Antibody Fv design against a LytTR DNA-binding domain protein

The target was a LytTR family transcriptional regulator DNA-binding domain-containing protein from a Bacteroidota bacterium.

Target sequence: MAVPLTFRKNGFPYIRDGEDVLYAMAKDQNAILQFENGDQEMFGYRLNKFHQLVYLSNLFRRVHRSYLVKLCKVVNCKWLKAILANGEIIPLSRKGYKIVKKYLAMQKKQAALQDSSAS

Starting heavy chain (HC) and light chain (LC), each numbered sequentially: VH: QVQLQQPGAELVKPGASVKLSCKASGYTITDAMMNWVKQRPGQGLEWIGNIVPEIDYTNYNERFKSKATLTVDTSSSTAYMQLSSLTSDDSAVYYCARQSKETTGLDYWGQGTLVTVSA VL: EIVMTQAAPSVPVTPGESVSISCRSSKSLDELGGFSSLYWFLQRPGQSPQLLIYRISNRFSGVPDRFSGSGSGTAFTLRISRVEAEDVGVYYCLQDHLGILTFGAGTKLELK

This is the structural model for those sequences.
Amino acid sequence: MAVPLTFRKNGFPYIRDGEDVLYAMAKDQNAILQFENGDQEMFGYRLNKFHQLVYLSNLFRRVHRSYLVKLCKVVNCKWLKAILANGEIIPLSRKGYKIVKKYLAMQKKQAALQDSSAS
Amino acid sequence: QVQLQQPGAELVKPGASVKLSCKASGYTITDAMMNWVKQRPGQGLEWIGNIVPEIDYTNYNERFKSKATLTVDTSSSTAYMQLSSLTSDDSAVYYCARQSKETTGLDYWGQGTLVTVSA
Amino acid sequence: EIVMTQAAPSVPVTPGESVSISCRSSKSLDELGGFSSLYWFLQRPGQSPQLLIYRISNRFSGVPDRFSGSGSGTAFTLRISRVEAEDVGVYYCLQDHLGILTFGAGTKLELK
């Protein structure tokens, strides 16, 4: 379990795996966590607080004022939008777009190096 | 080489404010969190607060919320703490300390600024 | 509100002895998942604090292997084997809980 996320239900804690989070988004004064299996959890804090709490885990990147995404689940980007592994599309700021493009370029370069060594 | 440079001393009058600086070198200031710690003469360490420079997000010890304000100027790689409404209880050494992704701890410290509030 | 307790304000020691320094948290770290951890620091006389142990048991770079950290739940220990004269100073534990940091009051290691 890479990043345990603790939630409460009826006063009892329960744990979700942060590796299953696809992205977090701001909604009203809370962060909503979108999981790969389709589940959503309200984190109960603002997106900036969630960003701070996972900042040191190095799994997520802030790609838009309202979105924090698990970078390895972005499969493509175009026109200031990111296309996620589950087909969802989220907006990118200009800074977020540069972050995603750099990541995707590195992934293509790494895949090409692995293919050439296999031959 | 990571270094945090702080001025050695500040002499201030009761009721005034002071803005303490912490200049970071040897790393990119937005790659880590910055913390501030108080130590009165002969006393232990008190955590004041921290800041996530990438998003300008702060956490404060409740005892310091009305006393301290944390900021960062990323263009000058300098973190700041402003202390307001100074009293003799604010006479102390104030450290800045980096919180890195590698350790998640306070791995590098400044030499501290001695603030003396003289009536 | 987290309270970190270091019950011993000072520990006298003879060079070559082993010593343990205790730290207790008012809340269990196990209940807080990945958003809580514990750290140890040494402050030698006239110096800034320095990191010794991060995330309970990991030694920071350059820290001698005679320093070790352990613990879980509410109880944590820093062990120093074969204490040397350079080990004198004040030892602090620190808990990070949801981005809020709390130091213990410190334990002073003194030569007899």
């Amino acid at each position: 379990m890479a990043v345990p996320l603790t939630f409460r239900k009826n006063g009892f804690p329960y744990i979700r795996d942060g590796e299953d989070v696809l992205y977090a988004m701001a909604k009203d004064q809370n962060a909503i966590l979108q999981f790969e299996n389709g589940d959503q959890e309200m984190f109960g804090y603002r997106l900036n607080k969630f960003h701070q709490l996972v900042y040191l885990s190095n799994l997520f990147r802030r790609v838009h004022r309202s979105y924090l995404v698990k970078l390895c689940k972005v499969v493509n980007c175009k026109w200031l939008k990111a296309i996620l592994a589950n087909g969802e599309i989220i907006p990118l700021s200009r800074k977020g777009y540069k972050i995603v493009k750099k990541y995707l370029a590195m992934q293509k370069k790494q895949a090409a190096l692995q293919d050439s060594s296999a031959s | 080489q990571v270094q945090l440079q702080q001025p050695g001393a500040e002499l201030v009058k009761p009721g005034a404010s002071v803005k303490l600086s912490c200049k970071a070198s040897g790393y990119t200031i937005t790659d880590a969190m910055m913390n501030w710690v108080k130590q009165r003469p002969g006393q232990g360490l008190e955590w004041i607060g921290n800041i996530v420079p990438e998003i300008d997000y702060t956490n404060y010890n409740e005892r310091f919320k009305s006393k301290a304000t944390l900021t960062v100027d990323t263009s000058s790689s300098t973190a700041y703490m402003q202390l307001s409404s100074l009293t003799s209880d604010d006479s102390a050494v104030y450290y800045c300390a980096r919180q890195s992704k590698e350790t998640t701890g306070l791995d590098y410290w400044g030499q501290g600024t001695l603030v003396t509030v003289s009536a | 509100e987290i309270v970190m307790t270091q019950a011993a304000p000072s520990v006298p020691v003879t060079p070559g002895e082993s010593v343990s320094i205790s730290c207790r948290s008012s809340k269990s770290l196990d209940e807080l998942g990945g958003f809580s951890s514990l750290y140890w620091f040494l402050q030698r006389p006239g110096q800034s604090p320095q990191l010794l142990i991060y995330r309970i048991s990991n030694r920071f770079s350059g820290v001698p292997d005679r320093f070790s950290g352990s613990g879980s739940g509410t109880a944590f220990t820093l062990r120093i084997s074969r204490v040397e004269a350079e080990d004198v100073g004040v030892y602090y534990c620190l808990q990070d809980h949801l981005g809020i940091l709390t130091f213990g009051a410190g334990t002073k290691l003194e030569l007899k």

All structures and effects of substitutions were inferred from computational predictions, not measured.

Step 1 tried HC T30->Y + Y57->L + K101->Y, and the modelled interface deteriorated sharply. Originally, HC T30 made a backbone hydrogen bond to target Y55, HC Y57 lay against target N48, K49 and Q52, and HC K101 met target Y55, L56 and N58. The variant could not be placed reliably, leaving the cause unresolved. The starting design remained the template.

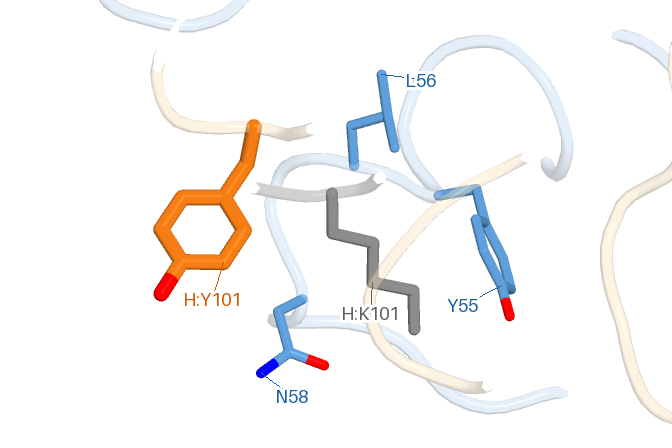
HC K101->Y beside target Y55, L56 and N58, with the old side chain gray, the new one orange and target residues blue. Only one of the repeated predictions is pictured each time, with dashes for its possible hydrogen bonds; only those that persist from model to model count as bonds in the text.

In step 2, HC D31->L + A32->E + S100->G made the modelled interface deteriorate. HC D31 and A32 had only grazed target Y55, as HC S100 had target L56. Those light contacts did not explain the loss, and the variant, whose position was uncertain, was dropped.

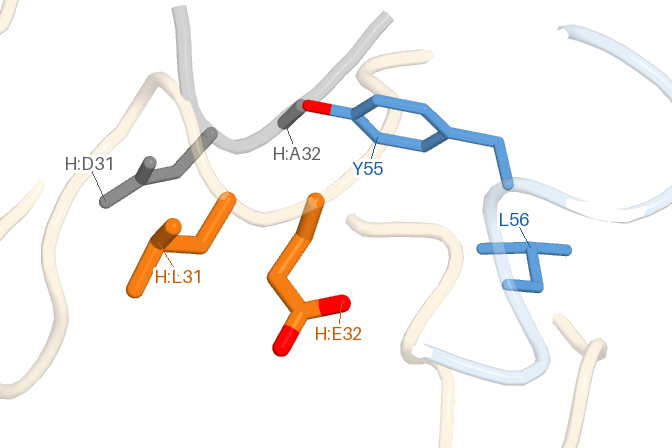
HC D31->L + A32->E near target Y55 and L56.

Step 3 paired HC M33->H + LC F35->I, and the modelled interface deteriorated. HC M33 had rested on target Y55 and L56, and LC F35 on target L5, L53 and V54. Polar histidine may have suited its hydrophobic neighbours less well than methionine, but no dependable structure emerged to check this. The template stood.

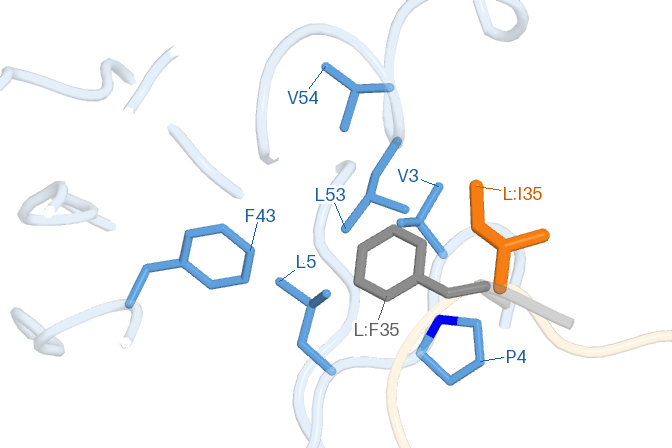
LC F35->I among target V3, P4, L5, F43, L53 and V54.

With HC T30->W + Y57->T + Q99->M in step 4, the modelled interface deteriorated badly. The old residues had touched target Y55, the N48 to Q52 stretch, and L56, respectively. Added bulk at HC 30 or lost surface at HC 57 could have contributed, though the new contacts were too uncertain to read. Nothing was kept.

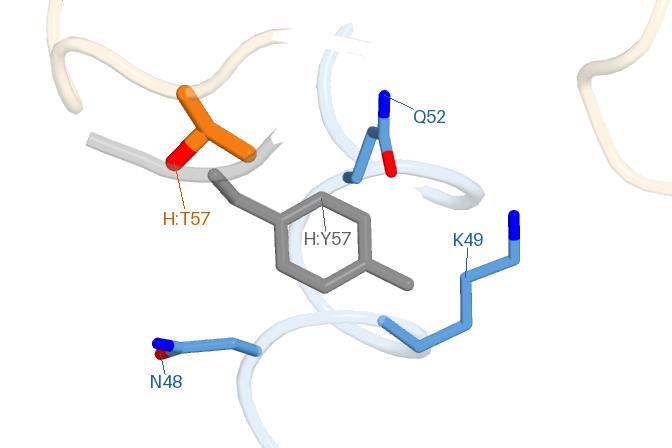
HC Y57->T beside target N48, K49 and Q52.

Step 5, HC Y57->L + Q99->G, brought a large deterioration of the modelled interface and was discarded. It removed both the ring lying along the target helix and a side chain touching target L56. Lost packing was a plausible cause, although the model settled on no clear arrangement.

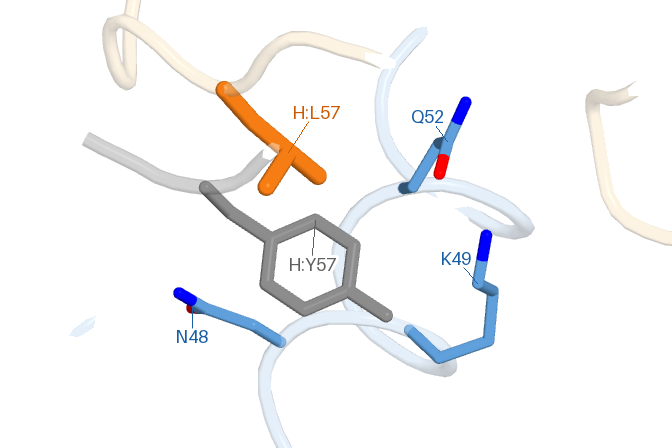
HC Y57->L facing target N48, K49 and Q52.

Step 6 combined HC Y57->L + LC L32->F; the modelled interface deteriorated and the template stayed. The variant's placement was unreliable. Since LC L32 had made no consistent target contact, suspicion fell on leucine at HC 57, though it was not tested alone.

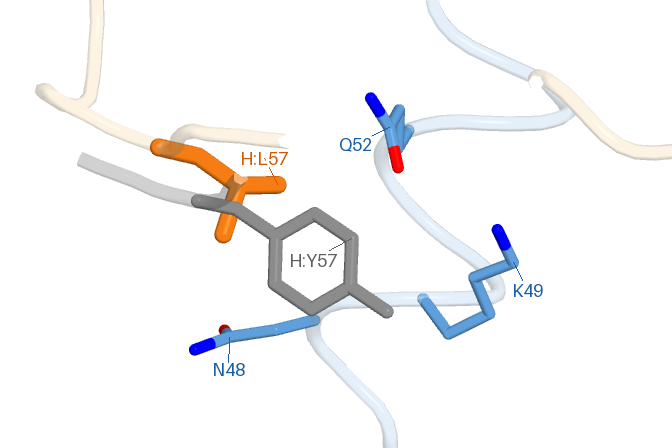
HC Y57->L with target N48, K49 and Q52.

Step 7 made the single substitution HC N59->S, and the modelled interface improved. Asparagine had hydrogen-bonded to target K49, whereas serine bonded to target Q52. HC N50 also gained a bond to that glutamine, while HC K101 lost its packing against target Y55. The shorter side chain probably let polar groups gather around target Q52, whose amide can both donate and accept hydrogen bonds. This became the template.

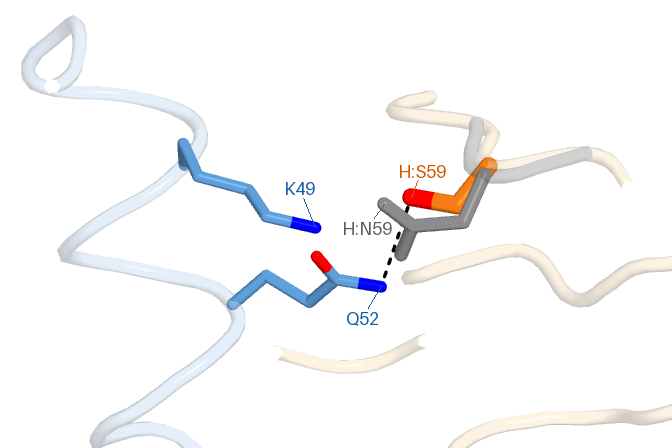
HC N59->S near target K49 and Q52.

In step 8, HC V52->L + HC I55->G + LC F35->N improved the modelled interface, and all three were carried forward. The longer HC L52 reached target H51 as well as Q52 and Y55. HC G55 gave up contact with target N48 and H51, but neighbouring HC E54 gained a backbone hydrogen bond to target Y55, perhaps because glycine freed the loop.

LC N35 only brushed target P4, L5 and L53, where phenylalanine had covered a hydrophobic patch. HC Y57 also left target K49, and HC Q99 left target L56. The gains apparently outweighed this lost packing, but no single substitution could be credited.

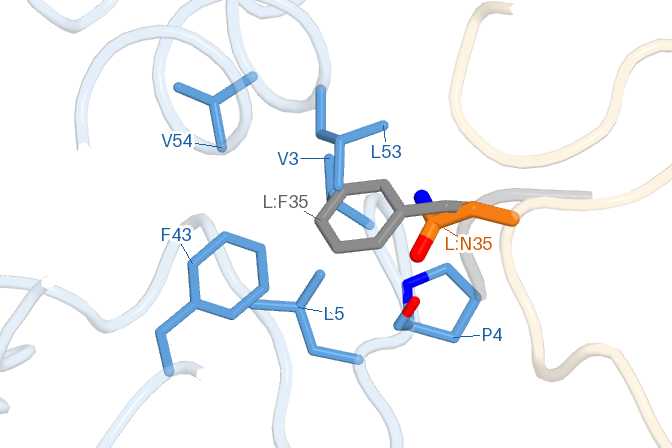
LC F35->N among target V3, P4, L5, F43, L53 and V54.

Step 9 introduced HC L52->S + HC P53->A + LC G99->K, and the modelled interface deteriorated severely. HC S52 kept target Y55 but lost H51 and Q52, while HC A53 and E54 both lost their hold on target Y55. LC K99 packed against target Q52 and L53, which seemingly could not make up for uncovering the tyrosine. The template was retained.

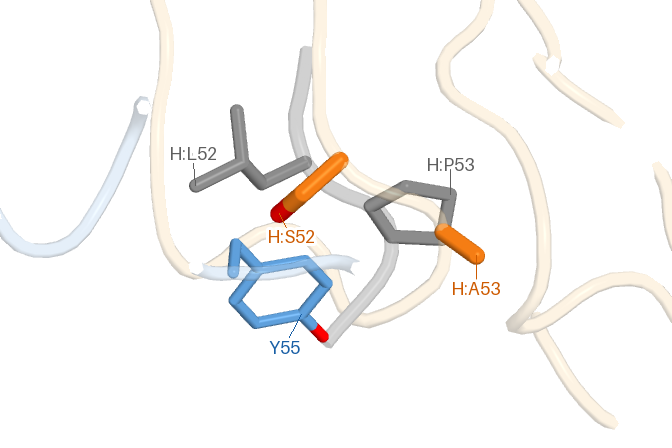
HC L52->S + P53->A at target Y55, with the old binder laid onto the new pose.

After HC Y57->N + K101->R in step 10, the modelled interface improved, giving a new template. HC N57 still lay against target N48 and Q52, and added hydrogen bonds to the former's backbone and to the latter. Target Q52 also exchanged its bond with HC N50 for one with the HC T58 backbone. HC R101 stayed against target L56, bonded to its backbone and formed a salt bridge with target E19. Arginine's broad charged group can serve several partners, but either substitution might have driven the gain.

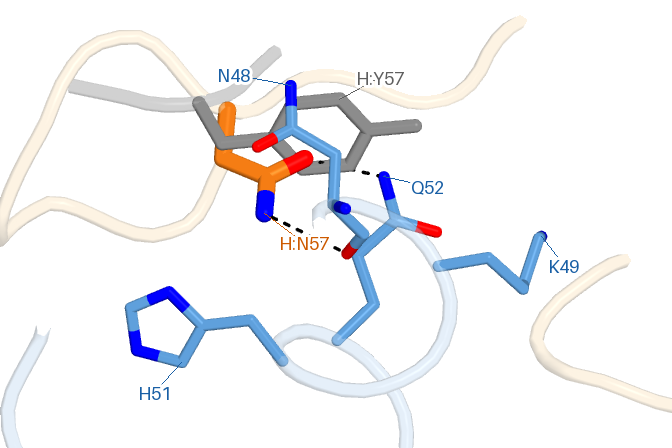
HC Y57->N beside target N48, K49, H51 and Q52.

Step 11 tested HC P53->Y + LC G34->Q. The modelled interface deteriorated greatly, and neither was kept. HC Y53 lost proline's contact with target Y55, and the HC T58 bond to target Q52 disappeared, although HC E54 gained packing against target H51 and R61. LC Q34 merely skimmed target P4 and T6. As in step 9, proline's packing or its restraint on the loop may have been missed.

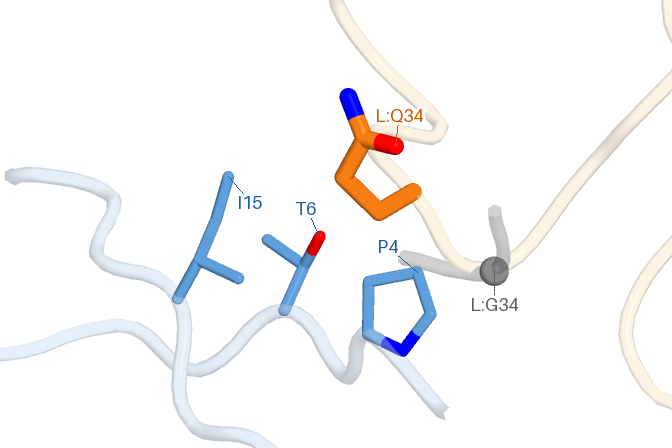
LC G34->Q near target P4, T6 and I15.

Step 12, HC D56->G alone, left the modelled interface essentially unchanged. Neither residue touched the target consistently. Target Q52 swapped a hydrogen bond with HC N57 for one with HC N50, apparently an even trade. The template kept its aspartate.

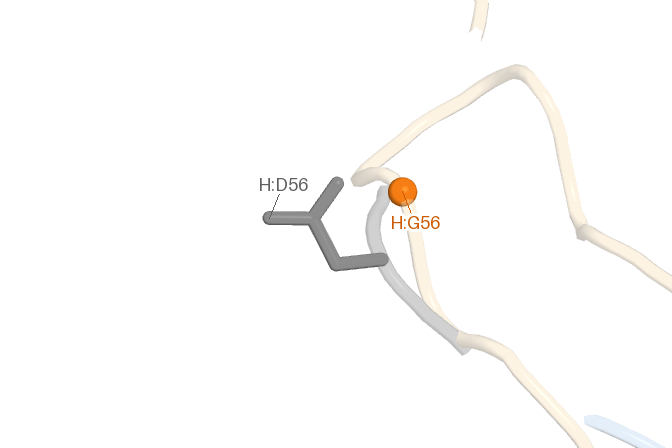
HC D56->G, with no target residue close enough to draw.

Step 13 applied HC L52->V + HC S59->N + LC N35->Y, and the modelled interface deteriorated. The contacts did not explain this. HC V52 kept leucine's partners, HC N59 bonded to target Q52, LC Y35 made a backbone bond with target P4, and HC E54 gained bonds to target H51 and the R62 backbone. The result did agree with step 7's preference for serine, and the template stood.

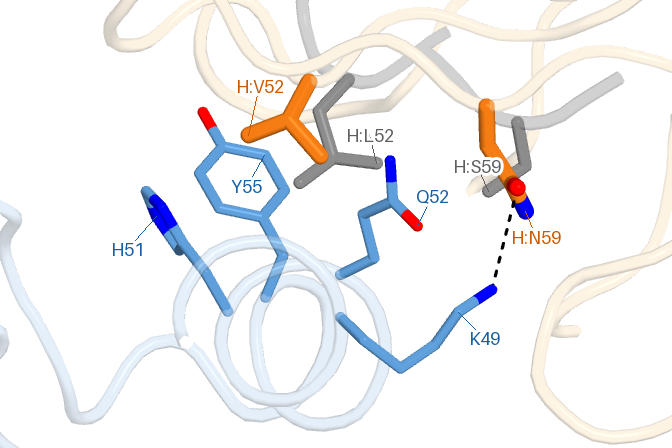
HC L52->V + S59->N with target K49, H51, Q52 and Y55.

Under HC N57->L + R101->L in step 14, the modelled interface deteriorated steeply, and the pair was discarded. No trustworthy arrangement was found. Leucine side chains could supply neither the hydrogen bonds to target N48, Q52 and L56 nor the salt bridge to target E19, a likely reason for the loss.

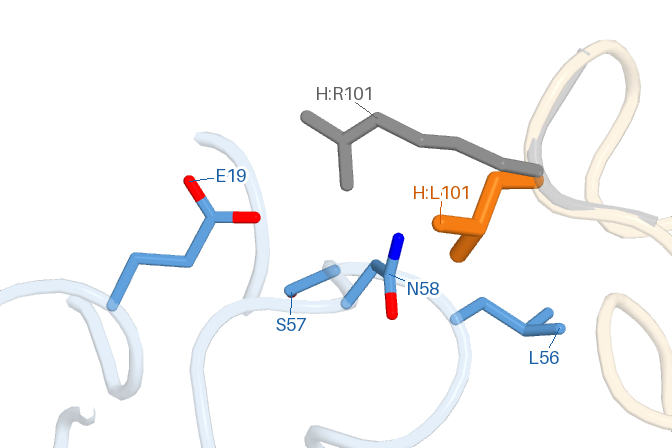
HC R101->L near target E19, L56, S57 and N58, with the variant laid onto the earlier design's pose.

Step 15 joined HC D56->G + LC D96->S + LC I100->V, and the modelled interface improved, so all three were adopted. HC 56 and LC 96 had no lasting target contact before or after, and LC V100 grazed target K49 as isoleucine had. Target Q52 regained HC N50 but lost HC N57 and T58. These contacts offered no clear explanation. Because HC D56->G alone had been neutral, the LC substitutions probably contributed, perhaps through loop shape.

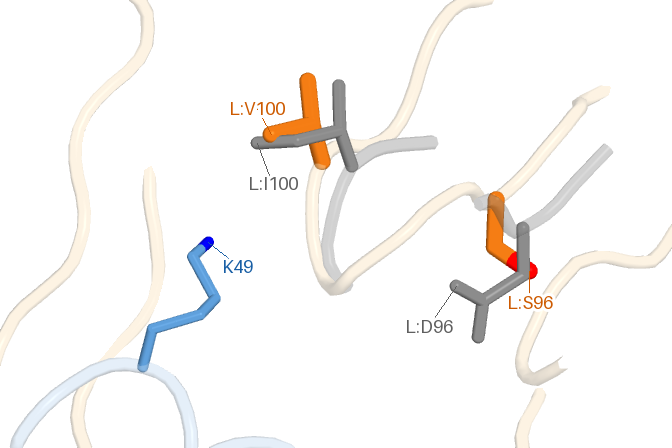
LC D96->S + I100->V, shown with target K49.

The step 15 design was the best overall, with a confidently modelled interface much improved over the start. It carried HC V52->L + I55->G + D56->G + Y57->N + N59->S + K101->R and LC F35->N + D96->S + I100->V.

Final sequence: VH: QVQLQQPGAELVKPGASVKLSCKASGYTITDAMMNWVKQRPGQGLEWIGNILPEGGNTSYNERFKSKATLTVDTSSSTAYMQLSSLTSDDSAVYYCARQSRETTGLDYWGQGTLVTVSA VL: EIVMTQAAPSVPVTPGESVSISCRSSKSLDELGGNSSLYWFLQRPGQSPQLLIYRISNRFSGVPDRFSGSGSGTAFTLRISRVEAEDVGVYYCLQSHLGVLTFGAGTKLELK

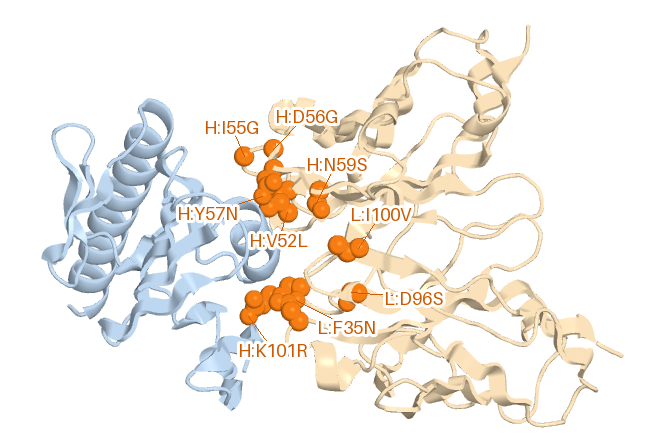
The final complex, with the target pale blue, the binder pale orange and side chains differing from the start as orange spheres.

The predictions favored a binder that covered target Y55 and its helix neighbours H51, Q52 and L56 with nonpolar side chains: methionine at HC 33, leucine at HC 52 and proline at HC 53. Backbone hydrogen bonds from HC T30 and E54 further held target Y55. Around this core they favored polar partners, namely HC N50 for target Q52, a small serine nearby at HC 59, asparagine at HC 57 for the target N48 backbone, and arginine at HC 101 for target E19 and L56. The LC contributed mainly backbone bonds, from G34, N35 and L98 to target T6, P4 and K49, respectively, and needed no aromatic ring at LC 35.

The predictions disfavored combinations that placed large aromatics at HC 30, shrank HC 52, replaced HC P53, put leucine or threonine at HC 57, or removed the positive charge at HC 101. Only serine at HC 59 improved the modelled interface in isolation, so the other preferences remained inferences from contacts and grouped substitutions.